# Redesigning a minibinder against a Paenibacillus DUF2642 protein

Target, a DUF2642 domain-containing protein from Paenibacillus: MSLWFGYGRLERKVRHLEEKVEELARGIDEVASGVVPNQELRRFLEFKVGTEIVVCTPSAAVRGVLLSVGSGVLQLRETAGARAIIPFAKVTYVQ

Starting binder, 90 residues: MSEKKIYIDIIVITIDEDDQITVDATVKVDDNGEVEEVARIFGKMDKNGNAKIKITPNPDSDYELDPDELSKVGYKMYKYLLLLKKLLLQ

Computed backbone of the complex, before any changes:
């Protein structure tokens, strides 16, 4: 599937989409908060900030240096330099 | 009453050193509380806003997205990529 996009002036649509993304981001935080704060996992991950870990998700294992542990997501710096953002709800295992 | 919702369930977002954003996700259908994963969806967008979106049907699902549903899901991914670009690269 190639780029699919409406045309014309988009300023009003962009503002509406920004509102939807803020609503979506809040919904992601609510889902992540509701799924399960494994306090032991969170404390473990907070201890691991700055070290290389492997985070397993249903789709793949992501290897990188743990940059931060937020309220609903974690961030890694992959070896190639990419930044990966993973919802806690999608973490199945950490090595 | 009949409620069918098709949505994207994000698994991983990446941002590389060239500010290319990728989103790896699944497409789910919620039909009156019965949730089924019907496809995988992967989108990427470069720093200039050029996007590519790939939808791969889930072989374990009997649900086939029709062309209208495919267009809507593709547009939703495009919107996510645009908004992520604004939020994460500003």
């Amino acid at each position: 599937m190639s780029l699919w996009f409406g045309y014309g002036r988009l300023e009003r649509k962009v503002r509406h989409l920004e509102e939807k993304v803020e609503e979506l981001a809040r919904g992601i935080d609510e889902v992540a908060s509701g799924v399960v704060p494994n306090q032991e996992l969170r404390r473990f991950l907070e201890f691991k900030v700055g070290t290389e870990i492997v985070v397993c998700t249903p789709s793949a294992a992501v290897r990188g240096v743990l940059l931060s542990v937020g309220s609903g997501v974690l961030q890694l710096r992959e070896t190639a330099g990419a930044r990966a953002i993973i919802p806690f709800a999608k973490v199945t295992y950490v090595q | 009453m009949s409620e069918k919702k098709i949505y994207i369930d994000i698994i991983v977002i990446t941002i590389d050193e060239d500010d290319q954003i990728t989103v790896d996700a699944t497409v789910k259908v919620d039909d009156n509380g019965e949730v089924e994963e019907v496809a995988r969806i992967f989108g990427k967008m470069d720093k200039n806003g050029n996007a590519k979106i790939k939808i791969t049907p889930n072989p374990d699902s009997d649900y086939e997205l029709d062309p209208d549903e495919l267009s809507k899901v593709g547009y939703k991914m495009y919107k996510y990529l645009l908004l992520l670009k604004k939020l994460l690269l500003q």

The site on the target combined a helical stretch from E23 to V31, a segment from T57 to V62, and a strand, turn and strand from E78 to P87, followed by K90. The binder had a set of β-strands and a C-terminal helix, and its starting sequence could not be placed on the target with confidence. All structures and binding changes came from computed predictions of each variant's interface, not from measurement. Each design was made from, and compared with, the best design so far. Replacements always refer to the binder.

## Helix and sheet positions

Design 1 carried Y80F, and computed binding stayed about level. Removing the hydroxyl from this helix residue left a nonpolar ring, which lay against V21 of the target. Such a pairing is chemically reasonable, but it brought no evident advantage, and the starting sequence was retained.

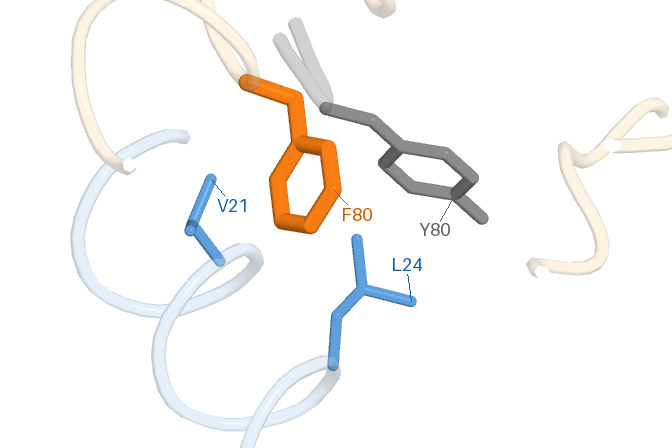
Y80F beside target V21 and L24, with the old side chain in gray, the new one in orange and target residues in blue. Dashes in these pictures mark polar contacts in a single prediction; the text follows the consensus of the predictions, so the two can differ.

In design 2, I10E was computed to be unfavorable. It put a carboxylate in place of a branched hydrocarbon on the binder's second strand. Neither version had a dependable placement, so no particular contact could be blamed. The position may have needed a nonpolar side chain, since burying a charge is costly.

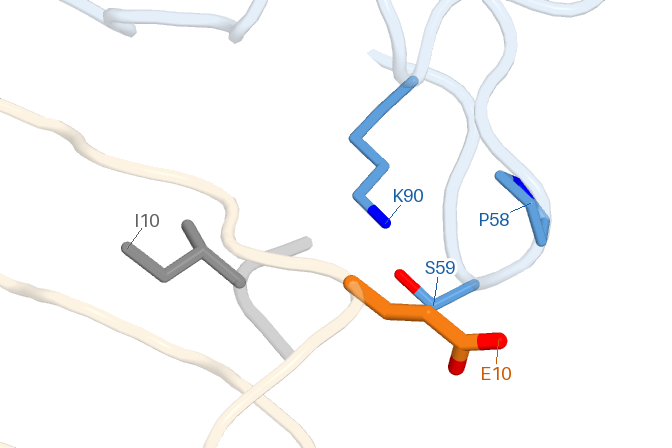
I10E near target P58, S59 and K90, with the old binder laid onto the new pose.

Design 3 combined E17D/L82R/K86L, with little predicted effect. The shortened acid at loop position 17 rested against target G81, while R82 and L86 in the binder's helix found no consistent partner. Exchanging charged and nonpolar residues along the helix had thus given neither position a role in the interface, and the set was dropped.

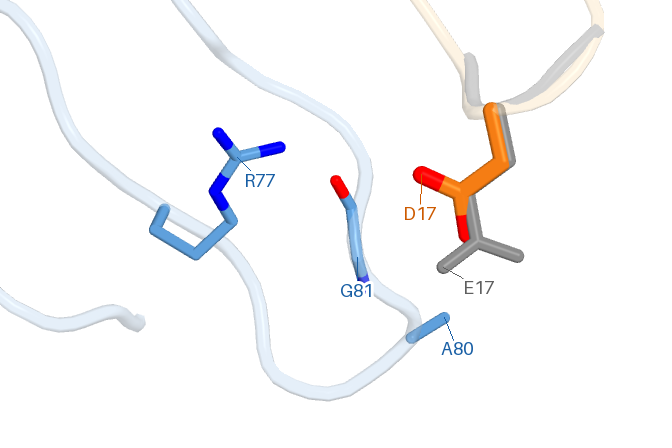
E17D near target R77, A80 and G81, with the old binder superimposed on the new pose.

D9S/I55L/L83F, in design 4, left expected affinity essentially unchanged. It removed a charge from the second strand, altered side-chain branching in the fifth and added an aromatic ring to the helix. The binding arrangement remained uncertain, so the result said little about any of these positions.

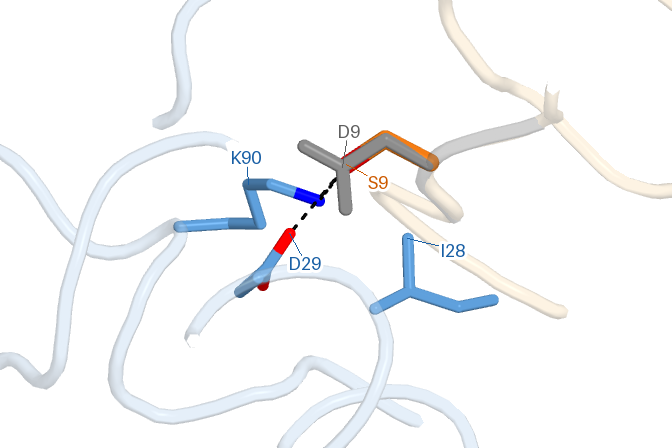
D9S with target I28, D29 and K90, the old binder overlaid on the new pose.

For design 5, T14N/Y78R, the predicted effect was neutral. An amide replaced threonine on the second strand, and a positive charge replaced a ring in the helix. Both new side chains could donate hydrogen bonds, but no reliable complex emerged in which to identify partners.

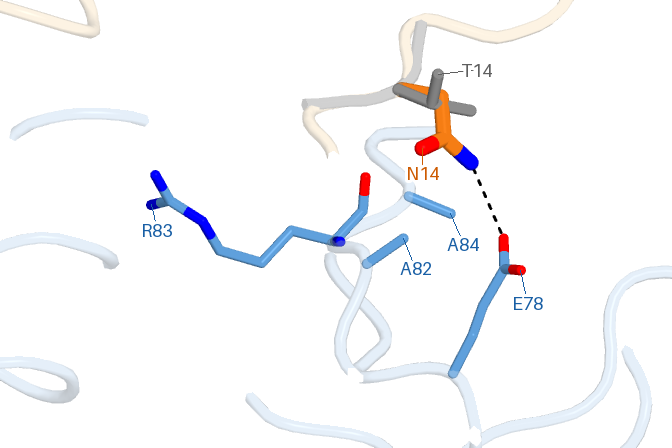
T14N near target E78, A82, R83 and A84, with the old binder laid onto the new pose.

Design 6 made the single replacement K79R, which scarcely moved computed binding. This conservative change preserved a positive charge in the helix and left the binder's position on the target unresolved.

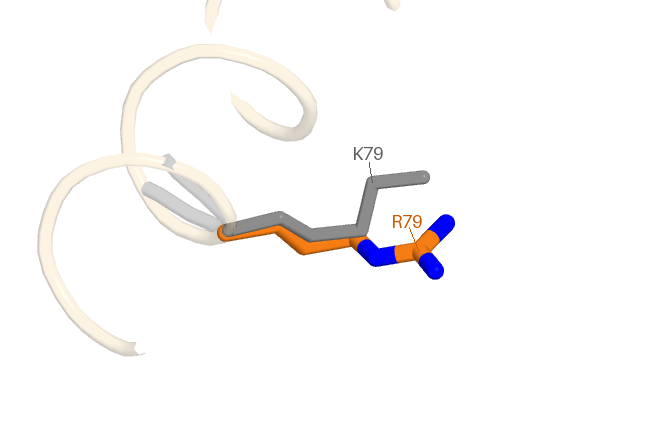
K79R with the old binder laid onto the new pose and no target residue close enough to draw.

In design 7, I13E/I53W/I55F was predicted to destabilize the complex. Three strand isoleucines gave way to an acid and two bulky aromatics. Isoleucine favors β-structure, so the changes might have disturbed the binder's own sheet, but there were no trustworthy contacts to test that idea against. The starting sequence remained the best design so far.

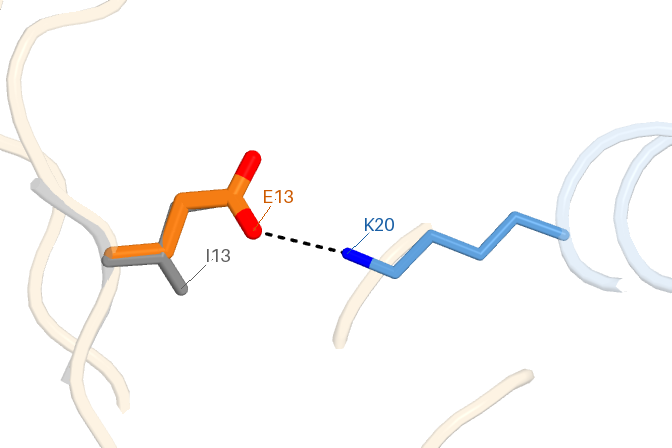
I13E and target K20, with the old binder superimposed on the new pose.

## The second strand and its surroundings

Design 8 introduced I11E/K28P/L87I, and computed binding went up. The binder now had a defined position. On its second strand, E11 formed hydrogen bonds with target T57 and S59, including the backbone of S59, and lay against T57 and K90. In the helix, I87 touched target K20, whereas P28 in the third strand had no regular partner.

A carboxylate can accept hydrogen bonds from hydroxyls and backbone NH groups, which isoleucine's side chain cannot do. That made E11 a plausible source of the gain, although the three replacements were not tested separately. The contrast with I10E was instructive: neighboring side chains in a strand point in opposite directions and can meet very different surroundings. All three replacements were carried forward.

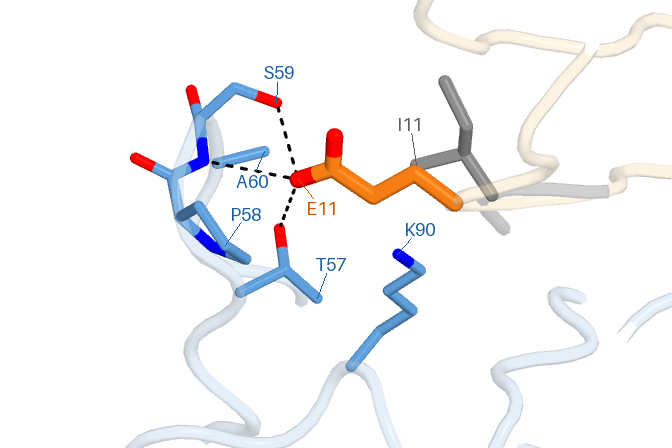
I11E among target T57, P58, S59, A60 and K90.

Design 9 added I15V/Y80K, which was expected to enhance affinity. Binder I15 had shared a backbone hydrogen bond with target R83 and had rested its side chain on I85. The smaller V15 preserved the backbone bond but gave up that packing. In the helix, Y80 had made no persistent contact, and K80 only grazed target L24 and G27. The contact between binder I87 and target K20 also disappeared.

These contacts did not account for the improvement. They did show that a shorter β-branched residue could maintain the strand pairing at position 15. Both replacements were kept in the new best design so far.

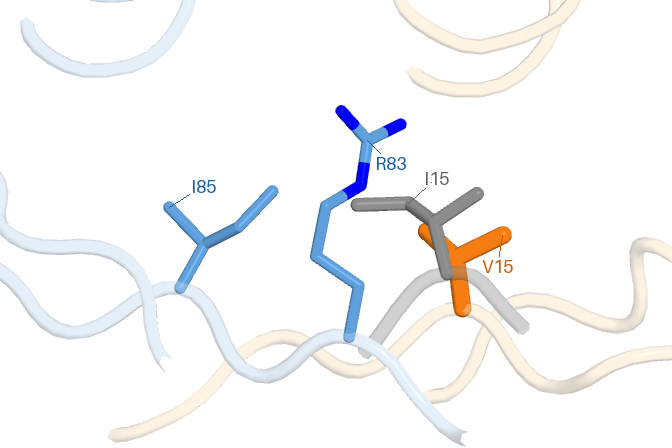
I15V alongside target R83 and I85.

With L82H, design 10 showed no appreciable change in computed binding. Neither leucine nor the more polar histidine engaged the target consistently, echoing R82 in design 3. The binder shifted, and its L83 lost contact with target L24, apparently at little net cost. The replacement was not retained.

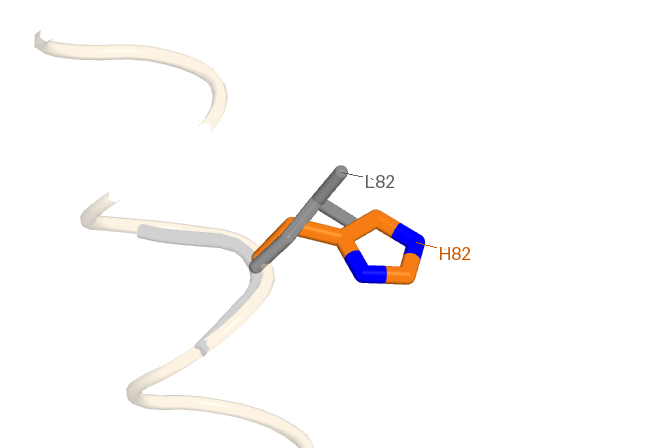
L82H with the old binder overlaid on the new pose and no target residue within drawing range.

D60Y, in design 11, was likewise computed to be about neutral. This binder loop position stayed clear of sustained target contact as either aspartate or tyrosine. The larger ring presumably had no surface to cover, and design 9 remained the best design so far.

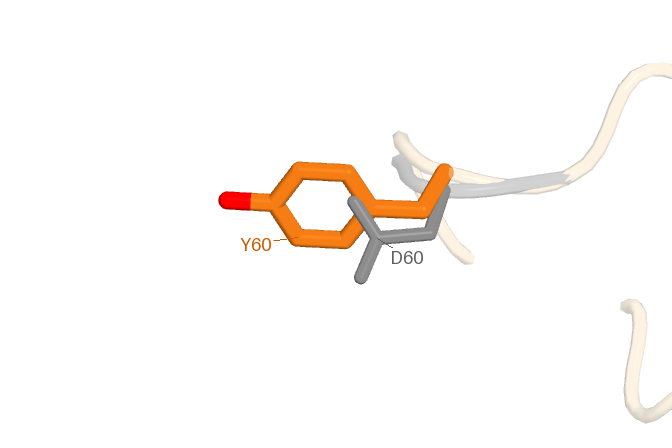
D60Y with the old binder laid onto the new pose and no target residue near enough to show.

Design 12 carried I13L/R40E/L83N, and its predicted effect was negative. All three original residues had contacted the target. Binder I13 had paired with the backbone of target I85 and packed against that residue, R40 in the fourth strand had hydrogen-bonded to target S59, and L83 had covered target L24. After the replacements, the binder could no longer be placed reliably.

Each change offered a possible cause. Leucine favors strands less than isoleucine does, glutamate reversed the charge of R40, and asparagine is a poor partner for a nonpolar leucine. Their contributions could not be separated, and the set was discarded.

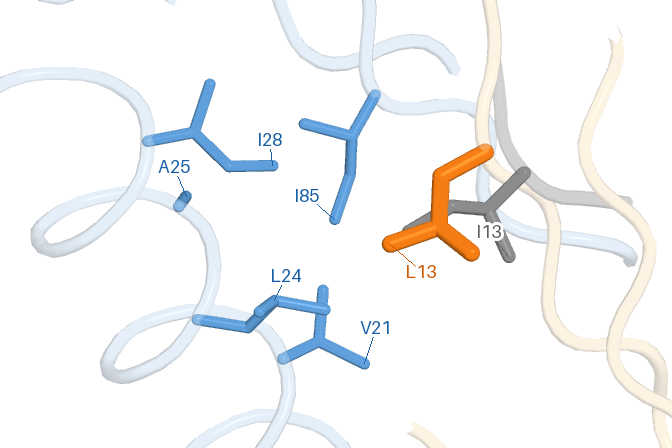
I13L near target V21, L24, A25, I28 and I85.

## The surface from V62 to the G81 turn

Design 13, V12L/D24V/P28K, was predicted neither to stabilize nor to destabilize the complex. Binder V12 had touched target I86, and the longer L12 reached V62 as well. Position 24 only brushed target S59, whether as aspartate or valine. Restoring lysine at position 28, where proline had been out of regular contact, put a positive charge near target K90. The binder also shifted, and its T14 lost contact with target A84.

Better nonpolar packing may have been offset by the repulsion or the lost contact, though this remained an inference. None of the replacements was carried forward from this design.

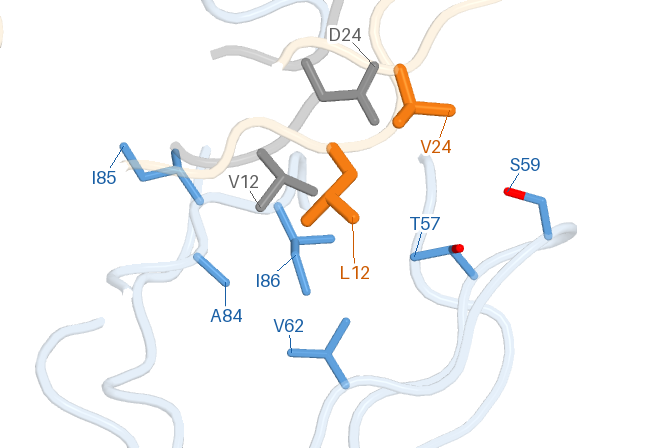
V12L and D24V with target T57, S59, V62, A84, I85 and I86.

In design 14, V12L/T14Y/E17P was computed to be favorable. L12 again extended the contact with target I86 to include V62. Where T14 had touched target A84, the larger Y14 lay against both A84 and E78 and formed a hydrogen bond with E78. In the following loop, E17 had contacted target G81, and P17 contacted both G81 and A82. The binder's position shifted as well.

Tyrosine suited this patch chemically, offering a ring to cover a small alanine and a hydroxyl for the nearby carboxylate. Proline may have restrained the loop beside the target's turn. Since V12L had also appeared in a neutral combination, its independent value was uncertain, and no single replacement could be credited. All three entered the best design so far.

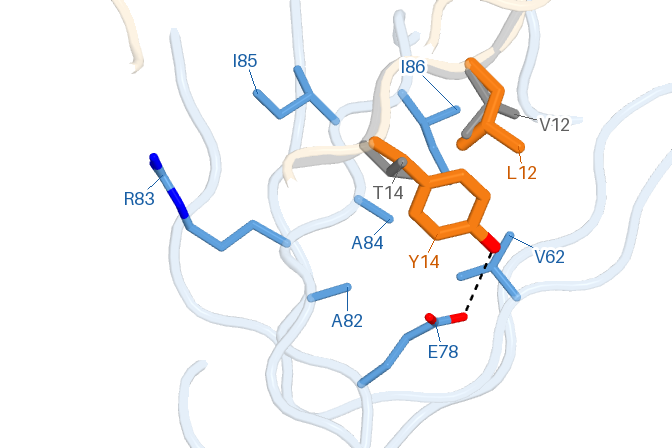
T14Y and V12L against target V62, E78 and the stretch from A82 to I86.

Design 15 made the replacements Y14F/P17V/L88K, and computed binding went down sharply. Phenylalanine lacked the hydroxyl with which Y14 could bond to target E78. Valine removed the proline ring that had lain on target G81 and A82. Lysine replaced a helix leucine that had packed on target I85 and made a backbone hydrogen bond to R83.

No dependable binding arrangement survived. The loss of a polar bond, a looser loop and a charge beside a nonpolar residue could each have contributed, so the result did not establish the importance of the hydroxyl alone. Design 14 was retained.

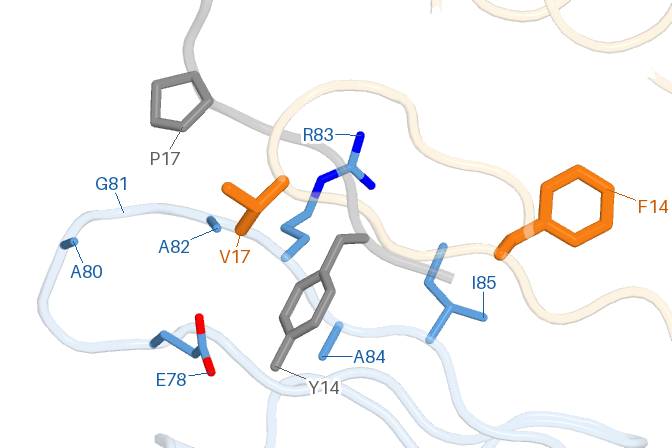
Y14F and P17V near target E78 and A80 to I85, with the variant laid onto the earlier design's pose.

Design 16 carried D16Y alone, which was predicted to stabilize the complex greatly. At the end of the binder's second strand, D16 had made only glancing contact with target A82. Y16 packed against that alanine, while neighboring P17 lost its own contact with A82 and stayed on G81.

Here the gain belonged to one replacement. An aromatic ring was probably a better cover for the alanine methyl group than a carboxylate, and tyrosine's greater preference for strands may also have helped. The modest change in contacts did not fully explain so large an effect. The replacement was kept.

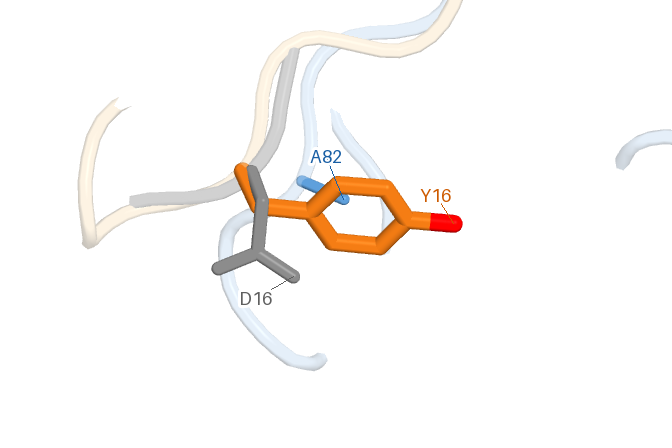
D16Y beside target A82, with the old binder superimposed on the new pose.

## The assembled interface

Design 16 was the best overall, with far better computed binding than the start and a confidently predicted interface. It contained I11E/V12L/T14Y/I15V/D16Y/E17P/K28P/Y80K/L87I.

Final binder: MSEKKIYIDIELIYVYPDDQITVDATVPVDDNGEVEEVARIFGKMDKNGNAKIKITPNPDSDYELDPDELSKVGYKMYKKLLLLKKILLQ

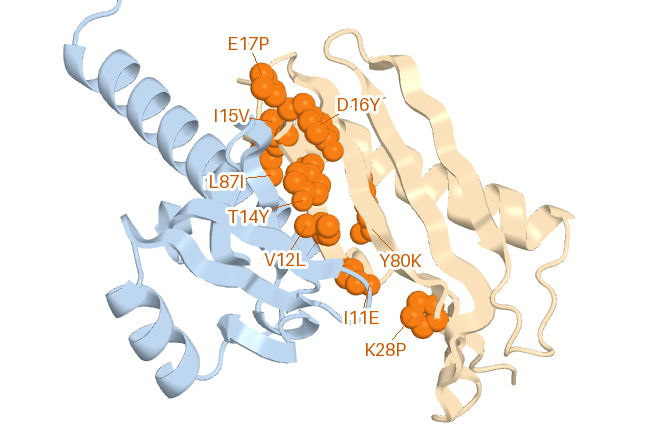
The final complex, with the target in pale blue, the binder in pale orange and side chains that differ from the start as orange spheres.

## What the target wanted from a binder

The predictions favored a binder strand paired with the target's strand, through backbone hydrogen bonds from I13 to target I85 and from V15 to target R83. Both binder residues were β-branched. At one end, acids met polar partners: D9 formed a salt bridge with target K90, and E11 bonded to target T57 and S59. Nonpolar I10 covered target V31, and L12 covered target V62 and I86. At the other end, Y14 supplied a ring and a hydrogen bond for target E78, Y16 covered target A82, and P17 sat against target G81. Of these preferences, tyrosine over aspartate at position 16 had the most direct support.

The binder's helix completed the modelled interface with nonpolar side chains, placing L84 on target V31, I87 on target L24 and G27, and L88 on target I85. Its K86 formed a salt bridge with target E23.

The predictions argued against glutamate at binder position 10. Less certainly, because the changes came in groups, they discouraged replacing I13, reversing the charge of R40, making positions 83 or 88 polar, or giving up Y14 and P17. Replacements at positions 60 and 82, which had no lasting contact with the target, offered no computed benefit.